# Editing a nanobody against an Adhaeribacter DUF4907 protein

The target was a DUF4907 domain-containing protein from Adhaeribacter.

Target sequence: MLKTFKSLLLLTFVFSMITGCEGLEKTDKIRSEVLTEVKGKSLVYEMYLTGLDKYRYVYKLAGPQDTTQLFETSFTDASGNYASMELEQTRKGLKIILDRPIEKQTKTVEGVTFELEGTK

Starting nanobody, numbered sequentially along its chain: QVQLQESGGGLVQPGGSLRLSCAASGSISSIQPVGWYRQAPGKQREPVAISLGGYVLKYAEPVKGRFTISRDNAQNKVYLQMNSLKPEDTAVYYCWLFSFRHGSGSWGQGTQVTVSS

Predicted structure:
């Protein structure tokens, strides 16, 4: 049957444009957090403030032996307000919903389908 | 939630200097982004300067070389040194603190900076 898994995550951030791949500096990272566990691996995101109003999120699946990057997304936001992030369990895997206008992305790793999408 | 209070605004002639201060009611983590935004009459609020942990500083292009952000984590204060002020810098300046626990950042009430002859 349908299962809905929700996790309340308190985050604030800004978007960067899809053109121009900026280098990620460790000192630009402002948060790293494990979102949930999936088949013995950790779903982790990293938040970077790469400009005054430019943010980059990197999503990873971290296992004991390896780490796979799932998604990278950027957006610009001058509001300084939090973006909420929700997790929704799906039949094939897991959906990540970010309260920002980002392009939808999908990746399947070891039979689990991960989705990233925005709300605006 | 941390309360923020700005001070140091005022009227100054072009070419002059001002130093804005922001006092926080609680501890500011060394890795927590803090900064200054401004809002000119009839315009949207825009970021001016942000201090990240590890001494990373980011500035809006029009203020580079003229404005300097600094922070004193022991005193829970953030500063903006504003030199070579121009009429275009006229705005209400807001202190800003990135908040991990709420859907919005923490904002001060603002301090007016007016650059005019």
């Amino acid at each position: 049957m349908l299962k809905t898994f929700k996790s309340l995550l308190l985050l604030t951030f800004v978007f960067s444009m899809i053109t121009g791949c900026e280098g990620l500096e460790k000192t630009d990272k402002i948060r790293s957090e494990v979102l949930t566990e999936v088949k013995g691996k950790s779903l982790v995101y990293e938040m970077y403030l790469t400009g005054l109003d430019k943010y980059r999120y990197v999503y990873k699946l971290a296992g004991p032996q390896d780490t796979t990057q799932l998604f990278e997304t950027s957006f610009t936001d001058a509001s300084g307000n939090y973006a909420s992030m929700e997790l929704e369990q799906t039949r094939k895997g897991l959906k990540i919903i970010l309260d920002r206008p980002i392009e939808k992305q999908t990746k399947t790793v070891e039979g689990v389908t991960f989705e990233l999408e925005g709300t605006k | 939630q941390v309360q923020l209070q700005e001070s140091g605004g005022g009227l100054v002639q072009p070419g002059g200097s001002l130093r804005l201060s922001c006092a926080a009611s609680g501890s500011i983590s060394s890795i927590q982004p803090v900064g200054w935004y401004r809002q000119a009459p009839g315009k949207q609020r825009e970021p001016v300067a942000i201090s990240l942990g590890g001494y990373v500083l980011k500035y809006a292009e029009p203020v580079k070389g003229r404005f300097t952000i600094s922070r004193d984590n022991a005193q829970n204060k953030v500063y903006l040194q504003m030199n070579s002020l121009k009429p275009e810098d006229t705005a209400v300046y807001y202190c800003w603190l990135f908040s991990f626990r709420h859907g919005s950042g923490s904002w001060g009430q603002g301090t007016q900076v007016t650059v005019s002859s």

All structures and outcomes described here were computed, and none was confirmed by experiment.

## Trial 1: G105S

The starting design served as the first template, and the edit gave its CDR3 residue G105 a small hydroxyl side chain. This template could not be placed reliably on the target, so the glycine had no known partners. Predicted affinity for the G105S variant went down. Its placement was also uncertain, leaving no contacts to explain the loss, and the edit was dropped.

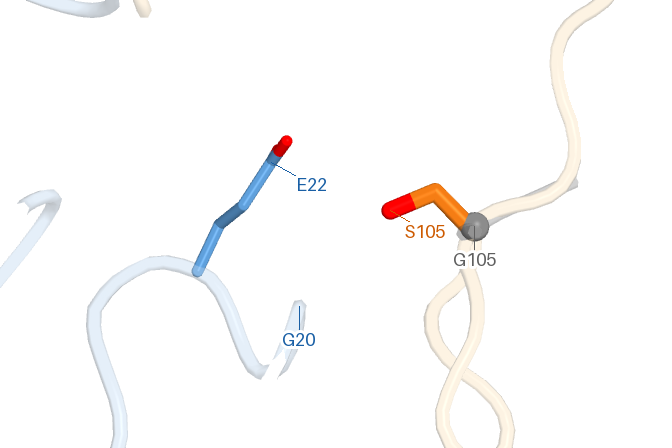
G105S near target G20 and E22, with the old binder laid onto the new pose, the old residue gray, the new one orange and target residues blue. Dashes in these pictures mark polar contacts in a single prediction; some don't hold up in repeat predictions, and the text doesn't count them.

## Trial 2: Y59R

Binder Y59, a CDR2 aromatic with no assignable contacts, became a positively charged arginine. Where Y59R was made, modelled affinity slipped. No dependable binding geometry emerged, and the template kept its tyrosine.

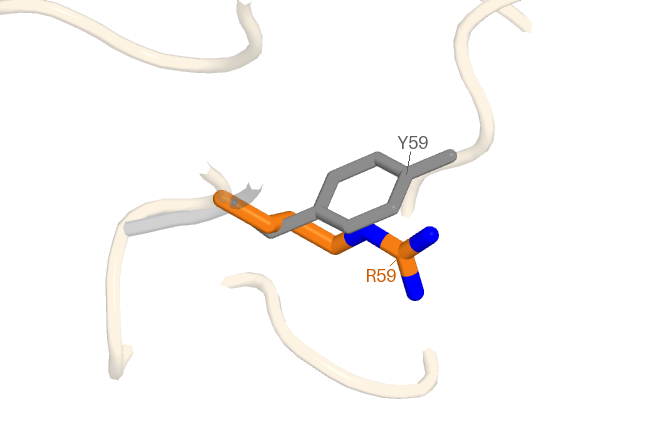
Y59R, with the old binder laid onto the new pose and no target residue near enough to draw.

## Trial 3: L52W

Also in CDR2, binder L52, whose partners were unknown, was enlarged to tryptophan. The computed effect of L52W was to reduce binding. An indole offers a broad surface for burial, but this one found no trustworthy site on the target. The edit was discarded.

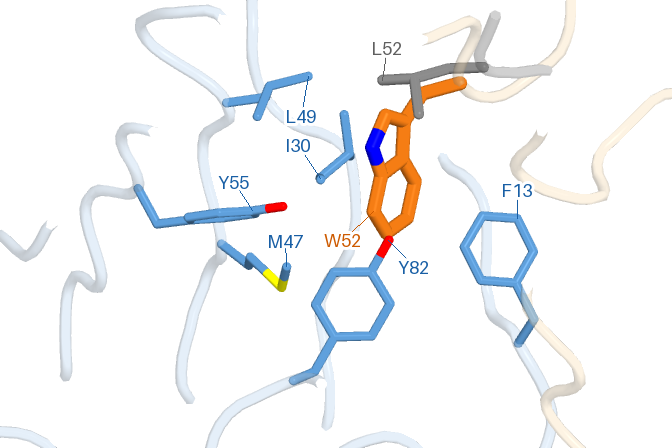
L52W among target F13, I30, M47, L49, Y55 and Y82, with the old binder overlaid on the new pose.

## Trial 4: F98W

Tryptophan replaced binder F98, a CDR3 residue with no established contacts. The binder with F98W was predicted to underperform the template. The larger ring left the docking unresolved, and phenylalanine stayed.

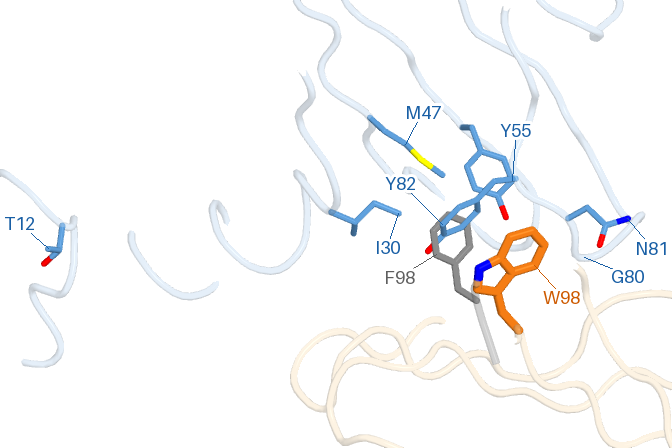
F98W with target T12, I30, M47, Y55, G80, N81 and Y82.

## Trial 5: H102T

Binder H102 in CDR3, likewise without defined partners, exchanged its imidazole for the short, branched side chain of threonine. Predicted affinity for the H102T variant fell. The complex was too uncertain to suggest why, and the template was unchanged.

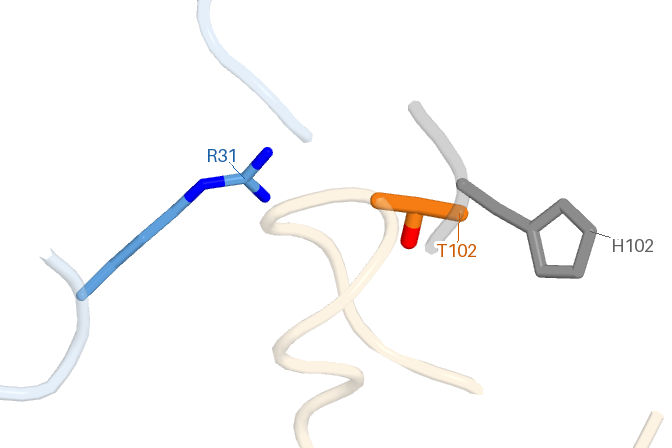
H102T beside target R31, with the old binder superimposed on the new pose.

## Trial 6: L52F, G53Y and Y59Q

Three edits in the binder's CDR2 put aromatic rings at L52 and G53 and an amide at Y59. None of the old residues had reliable contacts. Where these edits were made, expected affinity declined. The variant still lacked a credible pose, and the loss could not be assigned to any one edit. All three were dropped.

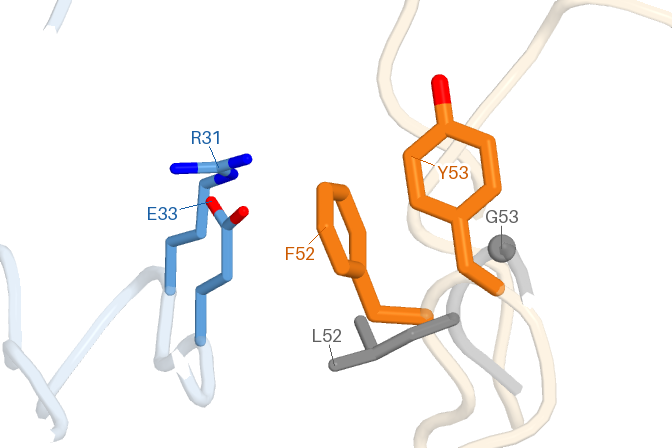
L52F and G53Y with target R31 and E33, the old binder laid onto the new pose.

## Trial 7: L52M

Binder L52, still without known partners, became methionine, which is also hydrophobic but unbranched and more flexible. What L52M did in the prediction was weaken binding. No firm contacts accounted for this, and leucine was retained.

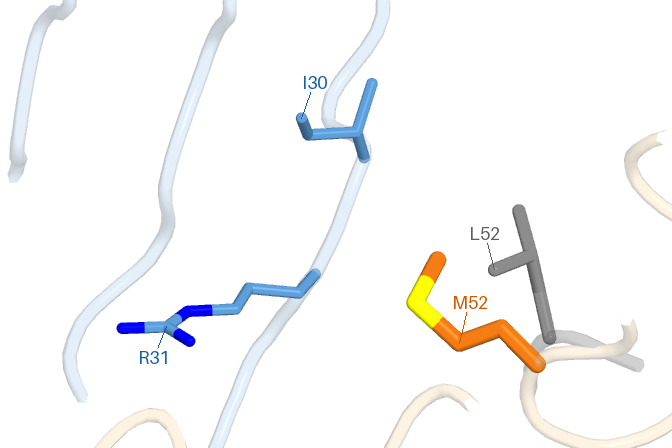
L52M near target I30 and R31, with the old binder overlaid on the new pose.

## Trial 8: G105Q

Binder G105 in CDR3, its surroundings undefined, received the long polar side chain of glutamine. The binder with G105Q fell short of the template in predicted affinity. Its position on the target remained doubtful, and the edit was set aside.

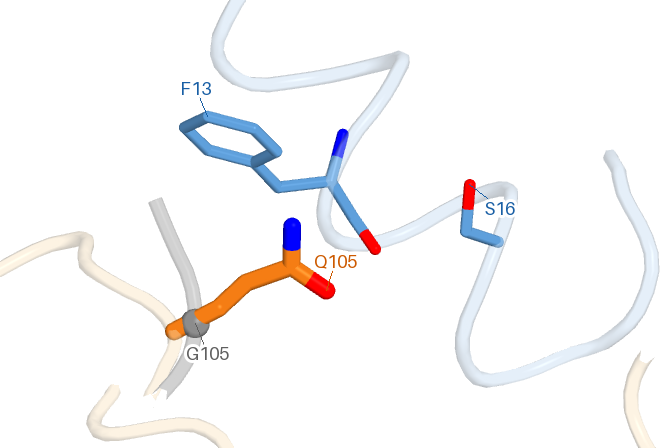
G105Q near target F13 and S16, with the old binder superimposed on the new pose.

## Trial 9: F98Y

This edit added a hydroxyl to the ring of binder F98, for which no contacts could be assigned. Predicted affinity for the F98Y variant dropped. With no settled pose, there was no telling whether the hydroxyl had found a partner. The template stood.

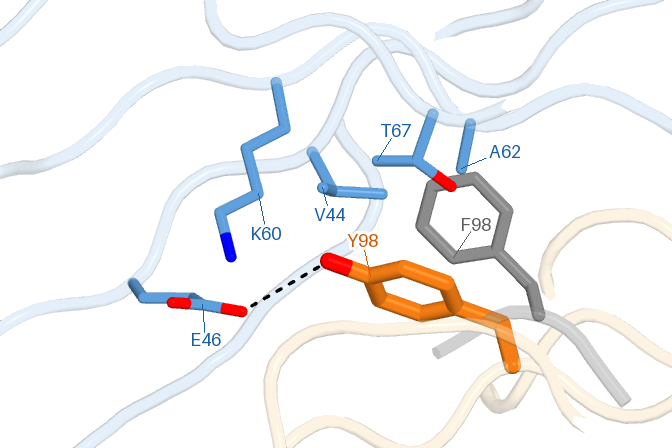
F98Y with target V44, E46, K60, A62 and T67, the old binder laid onto the new pose.

## Trial 10: L52I, F100R and S104A

Binder L52 in CDR2 became its β-branched isomer, while in CDR3 F100 became arginine and S104 lost its hydroxyl. None of the three had defined contacts beforehand. Where these edits were made, predicted affinity climbed, and the variant became the template.

The nanobody now adopted an interpretable pose. Binder I52 rested against target D28, I30 and L49, and binder A104 against target Y82. Binder R100 lay along target I30 and used its backbone to hydrogen-bond with target R31.

Isoleucine and alanine plausibly suited these largely nonpolar contacts, as could the aliphatic stem of arginine. Because the edits arrived together, however, none could be credited individually.

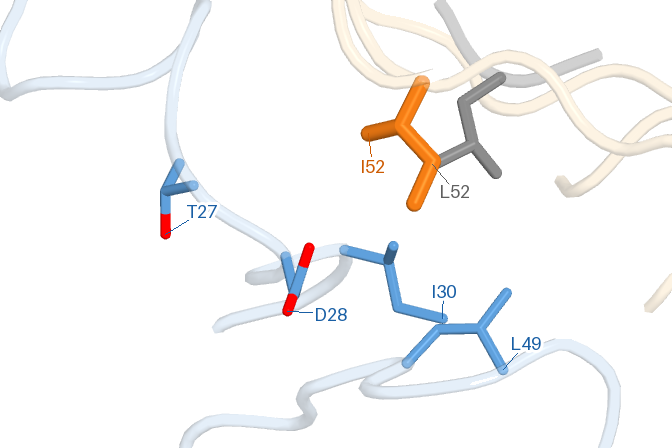
L52I with target T27, D28, I30 and L49.

## Trial 11: V56N

Binder V56 in CDR2, which leaned on target K26, was changed to asparagine. The modelled effect of V56N was to boost binding, and the edit was carried into the template.

In place of the valine's packing, N56 formed hydrogen bonds to the backbone of target T27 and to target D28, both in a helical segment. An amide can donate and accept hydrogen bonds, whereas the side chain of valine can do neither. The gain probably came from matching a polar residue to this polar stretch of the target.

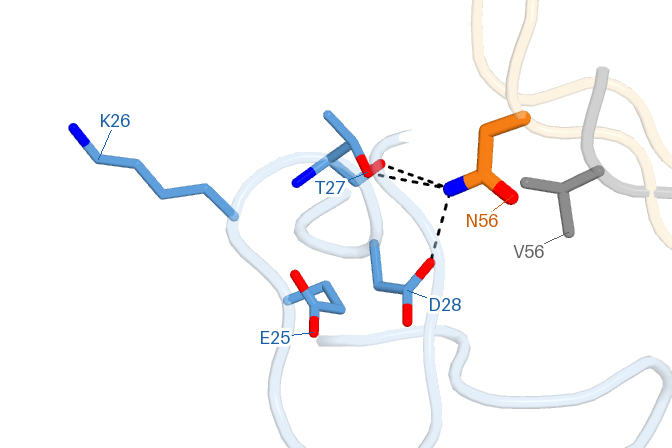
V56N with target E25, K26, T27 and D28.

## Trial 12: Y59R, F98L and G103F

These edits put a charge in the binder's CDR2 and, in CDR3, removed one aromatic ring and added another. Binder Y59 had only grazed target L52, and binder G103 had brushed target R31, N81 and Y82. Binder F98 had packed against target I30, R31 and M47. The binder with all three edits was predicted to underperform the template, which was kept.

R59 remained at the fringe of target L52. L98 met target Y82 instead of the phenylalanine's partners, while F103 pressed on target R31 and Y82 and made a main-chain hydrogen bond with the latter. Elsewhere, binder P47 parted from target A78, and the backbone of binder R101 lost its bond to target R31. The new contacts apparently did not repay those given up, although each edit's share was unknown.

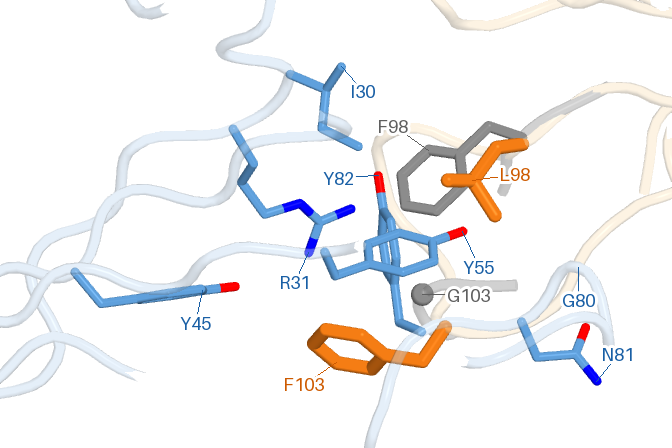
G103F and F98L with target I30, R31, Y45, Y55, G80, N81 and Y82, the old binder overlaid on the new pose.

## Trial 13: N56T

Threonine replaced binder N56, which had hydrogen-bonded to target D28 and the backbone of target T27. Predicted affinity for the N56T variant went down sharply, and the template kept asparagine.

T56 made only glancing contact with those residues. Binder P47 also lost target A78, and both the ring of binder F98 and the backbone of binder R101 lost their hold on target R31. Polarity alone therefore seemed insufficient at position 56. Threonine, like valine, is short and β-branched, and it probably lacked the reach and geometry with which asparagine steadied the pose.

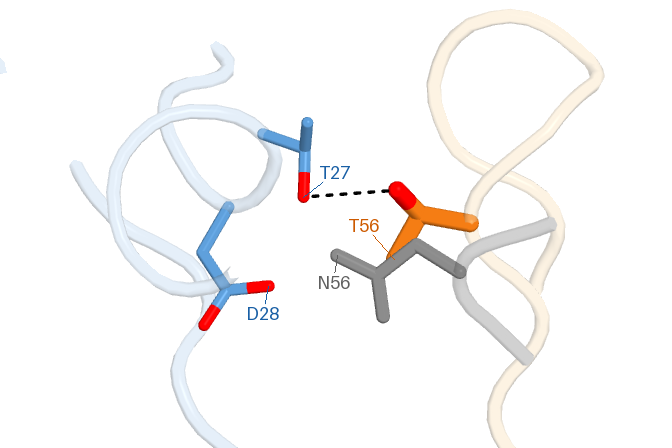
N56T beside target T27 and D28.

## Trial 14: P33Y, Y55Q and A104D

One edit fell in each binder CDR. P33 in CDR1 had sat against target I30, Y55 in CDR2 had no persistent partner, and A104 in CDR3 had touched target Y82. Where these edits were made, computed affinity fell steeply, and none was kept.

Y33 still packed against target I30 and added a hydrogen bond to its backbone, but neither Q55 nor D104 engaged the target consistently. Binder H102 gained packing with target R31 and hydrogen bonds to target R31 and E33. Meanwhile, binder P47 lost target A78, and binder F98 and R101 lost their contacts with target R31.

A carboxylate may have been a poor substitute for a methyl group beside an aromatic ring, or removing proline may have loosened CDR1. The trial could not separate these possibilities, but it showed that new hydrogen bonds could accompany a much poorer prediction.

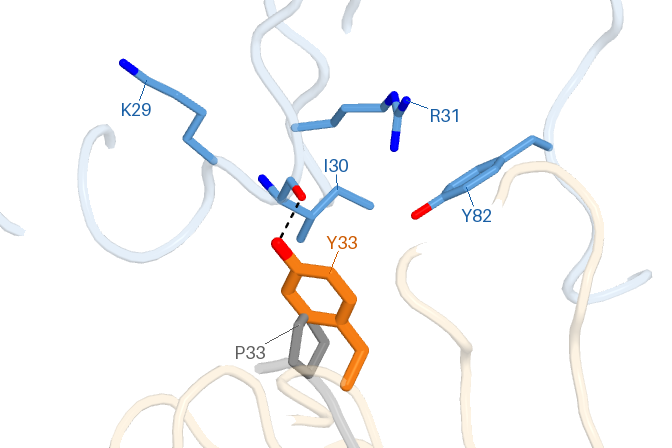
P33Y with target K29, I30, R31 and Y82.

## Trial 15: R100W

Binder R100 in CDR3, whose backbone hydrogen-bonded to target R31, became tryptophan. What R100W did, in essence, was leave predicted binding as it was. The template retained arginine.

W100 packed against target R31 and Y82 in place of that hydrogen bond, while binder F98 and R101 lost their contacts with target R31. The broad indole may have roughly compensated for the interactions it displaced, which suggested that a positive charge was not essential here.

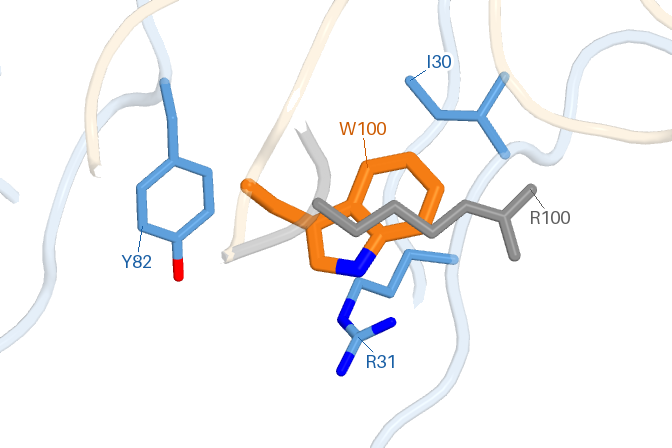
R100W with target I30, R31 and Y82, the old binder superimposed on the new pose.

## Trial 16: G105S

Serine again replaced binder G105, which in this template shared a backbone-to-backbone hydrogen bond with target G80. The binder with G105S was predicted to outbind the template and took its place.

S105 hydrogen-bonded to the backbone of target G80. Elsewhere, binder W107 gained a hydrogen bond to target N81, and binder N56 and R100 settled against target T27 and I30, respectively. A small hydroxyl side chain suits the accessible backbone of a glycine-containing loop, and it may have helped seat the whole interface. Serine and glutamine had both been unfavorable here in the starting design, so the benefit probably depended on the intervening edits having positioned CDR3 beside that loop.

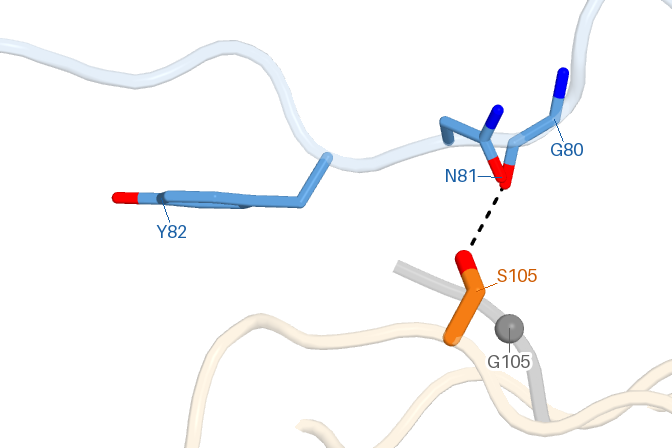
G105S with target G80, N81 and Y82.

## Trial 17: F98W

Binder F98, now nestled among target I30, R31, M47 and Y82, was again enlarged to tryptophan. Predicted affinity for the F98W variant decreased, and the edit was rejected.

W98 kept target I30, M47 and Y82 but lost R31. Binder N56 no longer packed against target T27, and binder W107 lost its bond to target N81. The bulkier ring may have nudged the binder out of a close fit. Tryptophan and tyrosine had also fared worse in the starting design, as had leucine alongside other edits in trial 12, consistent with a preference for phenylalanine.

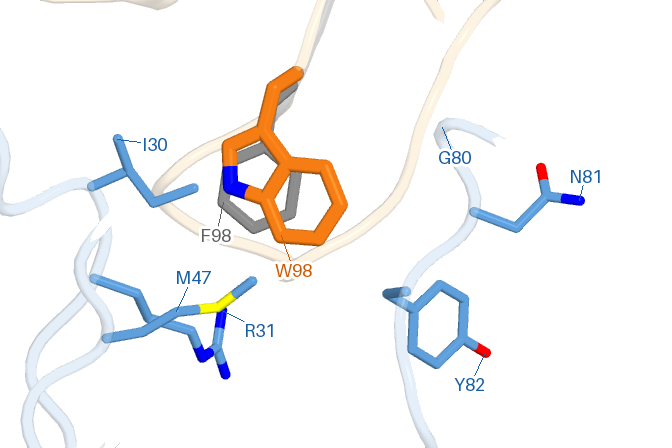
F98W with target I30, R31, M47, G80, N81 and Y82.

## The best design and what the target favored

The best design came from trial 16 and carried L52I, V56N, F100R, S104A and G105S. Its predicted binding was far better than that of the starting design, and its interface was modelled with moderate confidence.

Final sequence: QVQLQESGGGLVQPGGSLRLSCAASGSISSIQPVGWYRQAPGKQREPVAISIGGYNLKYAEPVKGRFTISRDNAQNKVYLQMNSLKPEDTAVYYCWLFSRRHGASSWGQGTQVTVSS

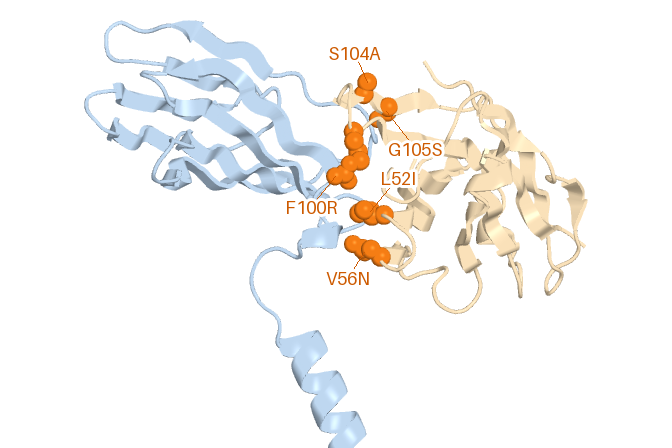
The whole final complex, with the target pale blue, the binder pale orange and side chains that differ from the start as orange spheres.

The predictions favored nonpolar cover for the target surface around I30, M47 and L49. Binder P33 and I52 met target I30, binder I50 and I52 met target L49, and a phenylalanine at binder position 98 spanned target I30, R31, M47 and Y82.

Around this patch, they favored well-placed polar groups. Asparagine at binder position 56 bonded to target T27 and D28, and binder K58 formed a salt bridge with that same aspartate. The backbones of binder R100 and R101 held target R31, although tryptophan served about equally well at position 100. Binder S105 and W96 bonded to the backbone of target G80. The binder's framework, never edited, also took part: Y37 and W107 lay against target G80, W107 bonded to target N81, and P47 touched target L52 and A78.

The predictions disfavored short, branched residues at binder position 56, replacements for F98, and the combined edits of trials 12 and 14, which gained new contacts at the expense of established ones. They favored serine at position 105 only once the rest of the binder had a defined place on the target.